# A minibinder for ketol-acid reductoisomerase, swap by swap

The starting design is a 93-residue helical minibinder set against the C-terminal knotted domain of ketol-acid reductoisomerase (KARI) from Ignisphaera aggregans.

Target sequence: TFKEETETDLFGEQVILVGGIMELIKASFETLVEEGYQPEVAYFETVNELKLIVDLIYEKGLTGMLRAVSDTAKYGGITVGKFIIDKSVRDKMKIVLERIRSGEFAREWIKEYERGMPTVFKELSELEGSTIETVGRKLREMMFRG

Starting binder: GPDEIADELFASLIEALKEFFGVEDFADLEPEPAFQMDLLARRMKPLALFTAAFADLSNTSGDPDEAEESRQVAGAFYSRLVASYNSAREVLQ

Predicted structure:
Amino acid sequence: TFKEETETDLFGEQVILVGGIMELIKASFETLVEEGYQPEVAYFETVNELKLIVDLIYEKGLTGMLRAVSDTAKYGGITVGKFIIDKSVRDKMKIVLERIRSGEFAREWIKEYERGMPTVFKELSELEGSTIETVGRKLREMMFRG
Amino acid sequence: GPDEIADELFASLIEALKEFFGVEDFADLEPEPAFQMDLLARRMKPLALFTAAFADLSNTSGDPDEAEESRQVAGAFYSRLVASYNSAREVLQ
């Protein structure tokens, strides 16, 4: 139904396609930089390499992607992934879905929009000035010059 | 320039891998190793590009801090490139 399509579209974009993936990238990059790794290499590992993995999932599914990566990546990915994305994350996803179903998210969004989108513009401003984006612009400029 | 140097570096590593596996084209490998090699080559190309680009910046910058930082970044990308090359050598082992 239209309601079910709207609910799944909102859920997907919030927990993975826009929200979840952005926060996972940021957390991964920031952790590496805070621990003293070169920011440019950290960006490569957390952003550039991700495209390859997504293309594999798109073309071959999760099983095909897993078969395509190295044995160390299989083991590390399976064990660490379950540690990071544990029951508490799934519980939060259920809360997110209920906020969507109940209309709570829609009411929150209407208020945000009527106020001129202060949350959105604050995040965009902070992100634009952040290390991950400064580094990203530099690398993208180098990659797309040739 | 750095793009040409990157292309030469990448090509030399690819040719070294072809010689190591005894093939003229990675498509001559069995399908799974050929796919694995294509995947690794796609990783190696941008690593070669960034290695060359930051090495060039380290040599051309008039700012001593930028030159030193770029040298370190070039070294870090080069280390990742070497690691990727070594992983590629293990595809059939």

All structures here are predictions, and each verdict on binding is computed from them rather than measured.

Binder helix 2 supplies most of the interface. Near one end, its F35 and L39 rest on target L56. Further along, its P46, L47, L49, F50, A53 and F54 cover a hydrophobic patch formed by target F44, L139, M142 and M143. Helix 3 lies alongside, placing binder F77 against target E40, V41 and F44. Salt bridges join binder R43 to target E49 and binder R80 to target E45.

Each step makes one or more swaps in the running best binder, initially this design, and is compared with it.

## Step 1: F50L

F50L is expected to leave affinity about the same. On helix 2, the phenylalanine touches target F44, L139, M142 and M143, whereas the smaller leucine reaches only F44 and M143. Binder L57 picks up a contact with target M142, which may offset the loss. The starting design remains the running best.

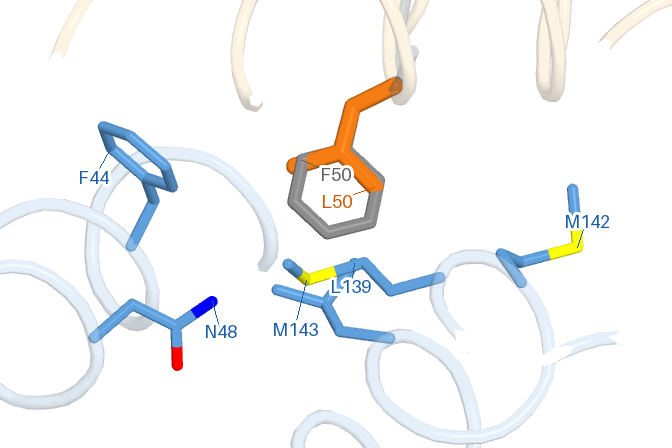
F50L, with the old side chain in gray, the new one in orange and target F44, L139, M142 and M143 in blue. Dashes in these pictures mark polar contacts in a single prediction; some don't hold up in repeat predictions, and the text doesn't count them.

## Step 2: D3Q/R42F

D3Q/R42F is expected to reduce affinity sharply. Beforehand, binder D3 on helix 1 only grazes target R145, and binder R42 on helix 2 grazes target L52. Afterward, the binder cannot be placed reliably. Such light contacts do not explain so large a setback, and neither swap is kept.

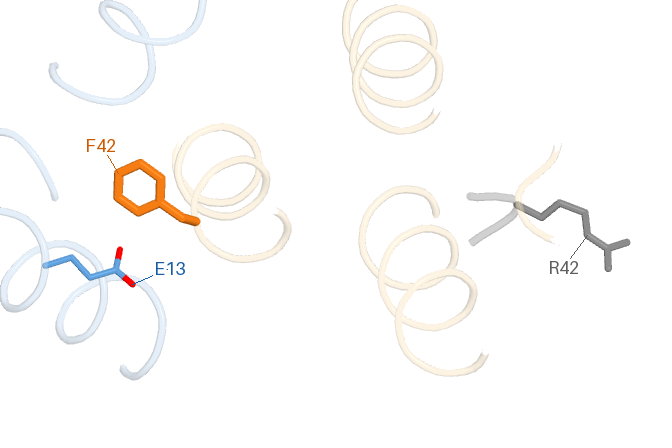
R42F, with the old binder overlaid on the new pose and target E13 shown.

## Step 3: Q36L/L49M/A76Y

Reduced affinity is predicted for Q36L/L49M/A76Y. Leucine at binder position 36 cannot make the glutamine's hydrogen bond to the backbone of target A68, and neighboring binder F35 leaves target L56 and A68. Binder M49 keeps the contact with target M143. On helix 3, Y76 trades target Q38 for V41 and a hydrogen bond to E45. The losses may outweigh these gains, though no single swap can be blamed. All three are dropped.

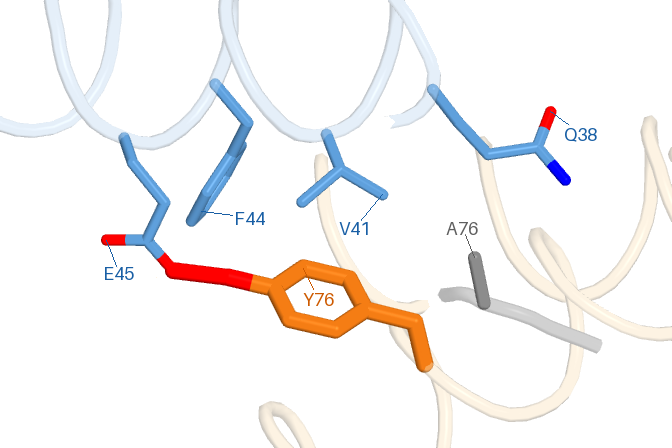
A76Y beside target Q38, V41, F44 and E45.

## Step 4: L39Y/E69R

L39Y/E69R is expected to enhance affinity. On helix 2, tyrosine keeps the leucine's contacts with target L52 and L56 and extends to A68 and V69. On helix 3, E69 has no steady partner, while its replacement arginine pairs with target E40, albeit near the positive target K138. Binder R42 also gains a salt bridge to target E59. Broader packing and charge pairing could both contribute, and both swaps enter the running best.

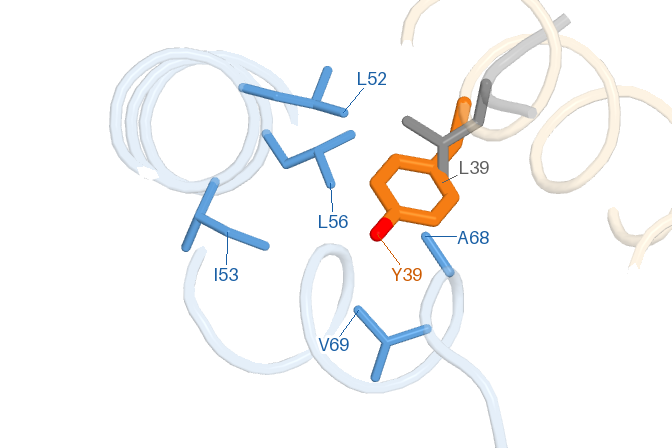
L39Y among target L52, I53, L56, A68 and V69.

## Step 5: R42K

With R42K, predicted affinity is enhanced. The arginine on helix 2 lies against target L52 and pairs with E59, while lysine merely brushes L52. Binder Y39 also loses its contacts with target A68 and V69. These losses do not account for the improvement, a reminder that an extra salt bridge need not mean a better design. K42 is carried forward.

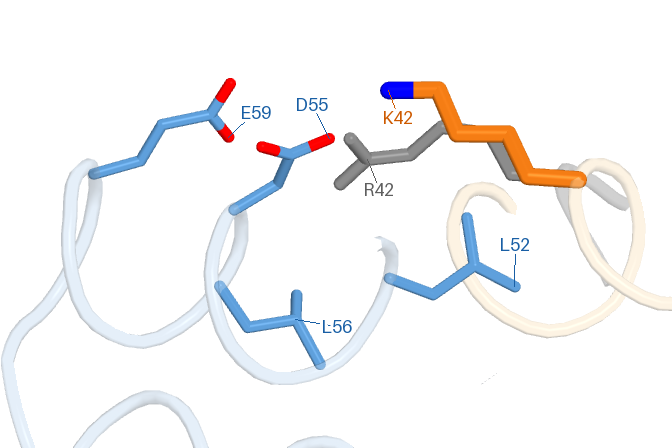
R42K with target L52, D55, L56 and E59.

## Step 6: F50L/S79A

The pair F50L/S79A is expected to reduce affinity. Leucine again gives up target L139 and M142, while binder position 79 on helix 3 has no steady target contact as either serine or alanine. Unlike in step 1, binder L57 gains no contact to compensate. That could explain the difference, but an effect of S79A cannot be excluded. The running best stands.

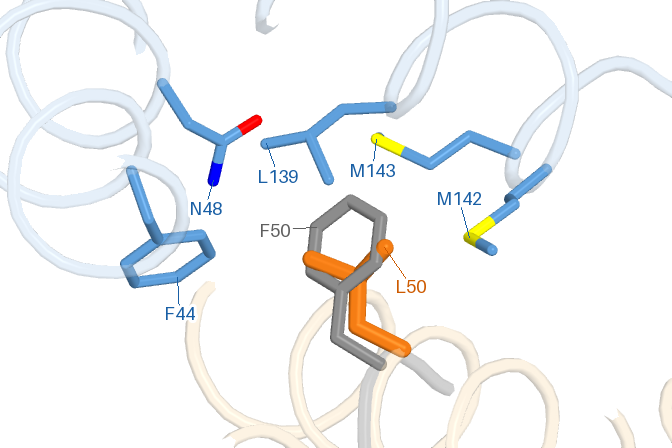
F50L shown with target F44, N48, L139, M142 and M143.

## Step 7: Q36D/R43L/R80H

For Q36D/R43L/R80H, a large reduction in affinity is expected. In the running best, binder R43 forms salt bridges with target E45 and E49, and binder R80 with E45. Leucine at 43 instead packs against target F44, E49 and L52, and histidine at 80 touches F44 and hydrogen-bonds to E45. Binder position 36 exchanges a hydrogen bond to the backbone of target R67 for contacts with A68 and a salt bridge to K60. Removing positive charge opposite two glutamates is a plausible cause, and the swaps are discarded.

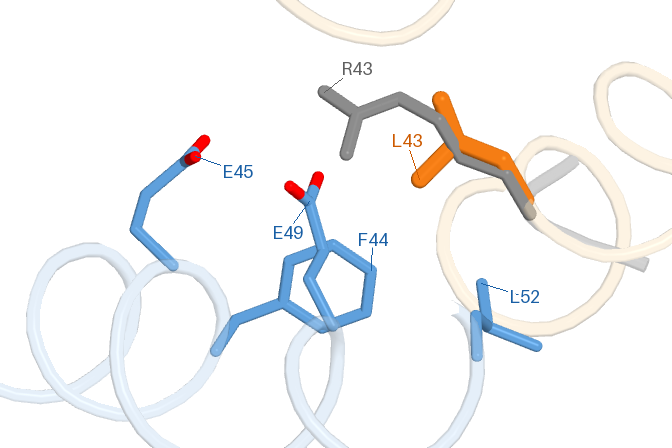
R43L with target F44, E45, E49 and L52.

## Step 8: D3Q/R69T

D3Q/R69T is predicted to reduce affinity. By now binder D3 has a salt bridge to target R145, as binder R69 does to target E40. The neutral replacements lose both, with Q3 just skimming target G146 and T69 skimming target Q38. Either loss might matter, and this step cannot separate them. Neither swap is retained.

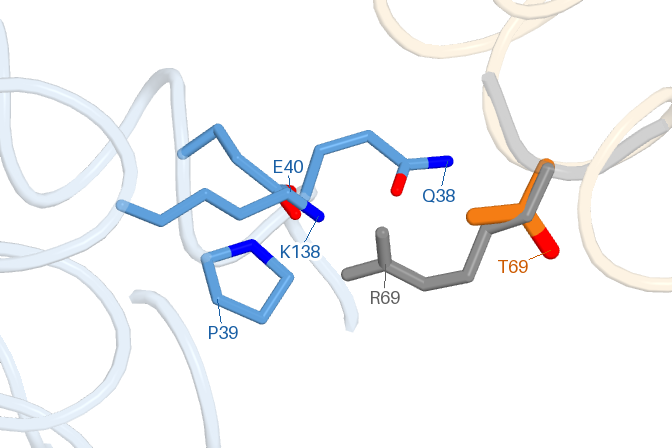
R69T near target Q38, P39, E40 and K138.

## Step 9: F35Y/P46I/F77E

F35Y/P46I/F77E is expected to reduce affinity greatly. Before the swaps, binder F35 contacts target L56, K60 and A68, and binder P46 and F77 both lean on target F44. The variant has no dependable pose. Glutamate at 77 would put a negative charge on a largely hydrophobic site beside target E40, a likely penalty, although replacing the proline could also reshape helix 2. The running best is unchanged.

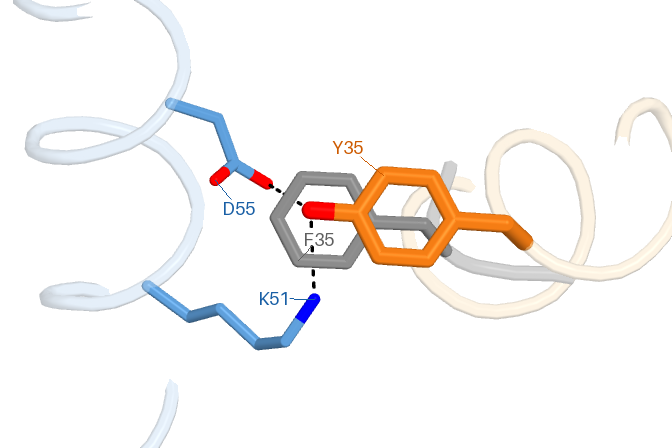
F35Y, with the old binder superimposed on the new pose and target K51 and D55 drawn.

## Step 10: A53L

A53L makes little difference to expected affinity. Alanine and leucine at this helix 2 position both touch target M142. Binder F50 loses its own contact with that methionine, while binder Y39 regains target A68 and V69. The added bulk seems to redistribute contacts without net benefit, so alanine stays.

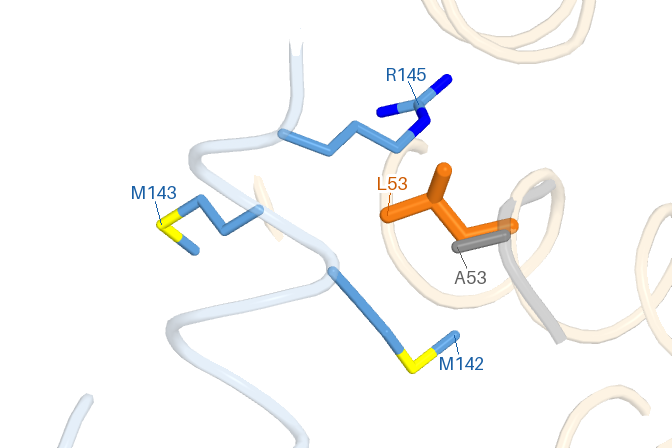
A53L beside target M142, M143 and R145.

## Step 11: R43I

R43I alone is expected to reduce affinity steeply. Isoleucine cannot replace the arginine's salt bridges to target E45 and E49, and no reliable pose emerges. This single swap isolates position 43. Together with step 7, it suggests that this acidic spot calls for a long, positive side chain. R43 stays.

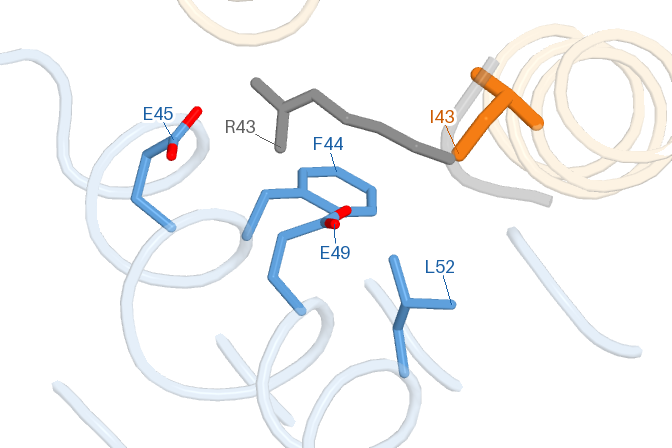
R43I with target F44, E45, E49 and L52.

## Step 12: Q36W/R69Y/F77W

Much reduced affinity is predicted for Q36W/R69Y/F77W. In the running best, binder Q36 hydrogen-bonds to the backbone of target R67, binder R69 pairs with target E40, and binder F77 sits on target E40, V41 and F44. With the three large aromatics, the binder's placement becomes uncertain. Crowding at 77 is one possible reason, but the effects cannot be separated. None is kept.

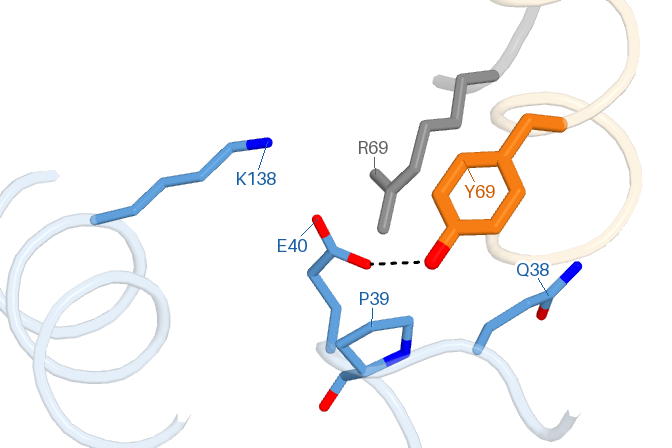
R69Y with target Q38, P39, E40 and K138.

## Step 13: F35A/L57R/R69S

F35A/L57R/R69S is expected to enhance affinity. Alanine at binder position 35 gives up the ring's packing on target L56 and K60 and scarcely reaches A68. Position 57 on helix 2 goes from a faint contact with target M142 to a positive charge near target K138. Serine at 69 loses the salt bridge to target E40 but also removes a like charge from beside K138. These mostly unfavorable-looking changes leave the gain unexplained. All three swaps join the running best.

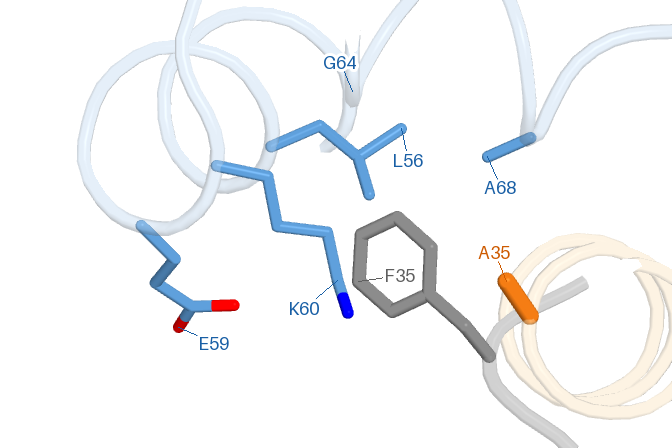
F35A with target L56, E59, K60, G64 and A68.

## Step 14: S69R/A76T

With S69R/A76T, affinity is expected to be reduced. Arginine at binder position 69 recovers both the salt bridge to target E40 and the closeness to K138. At 76, where alanine hardly meets the target, threonine hydrogen-bonds to target Q38 and rests on V41. Meanwhile, the salt bridges from binder D3 to target R145 and from binder R43 to target E49 disappear, perhaps costing more than the new contacts return. Both swaps are dropped.

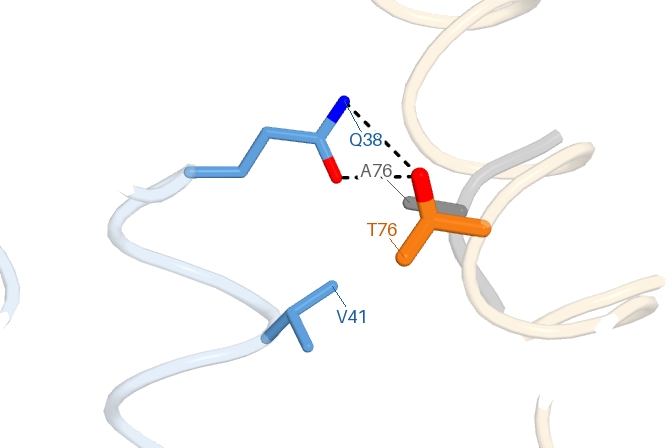
A76T next to target Q38 and V41.

## The overall best design

The best design comes from step 13. It differs from the start by F35A/L39Y/R42K/L57R/E69S, which together are expected to enhance affinity greatly. Its interface is predicted with moderate confidence.

Final binder: GPDEIADELFASLIEALKEFFGVEDFADLEPEPAAQMDYLAKRMKPLALFTAAFADRSNTSGDPDEAESSRQVAGAFYSRLVASYNSAREVLQ

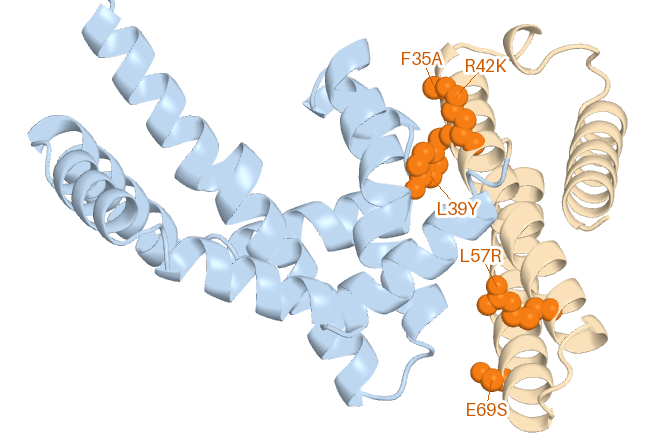
The final complex, with the target in pale blue, the binder in pale orange and side chains that differ from the start as orange spheres.

## What this target wants from a binder

The predictions favor positive charge opposite target E45 and E49. Binder R43 has the clearest support, with R80 alongside it. Binder D3 adds an acidic partner for target R145, though its contribution is never isolated.

They also favor hydrophobic cover over target F44, L139, M142 and M143, supplied chiefly by binder P46, L47, F50, F54 and F77. Leucine offers no advantage at 50 or 53. Near target L52, the preferred binder has tyrosine at 39 and lysine rather than arginine at 42. Small residues at 35 and 69 with arginine at 57 are favored as a set, so neither a ring at 35 nor a salt bridge from 69 appears essential.

Above all, the predictions argue against an aliphatic residue at binder position 43. Acidic or bulkier replacements for binder F77 also look risky, although that evidence comes only from combined swaps.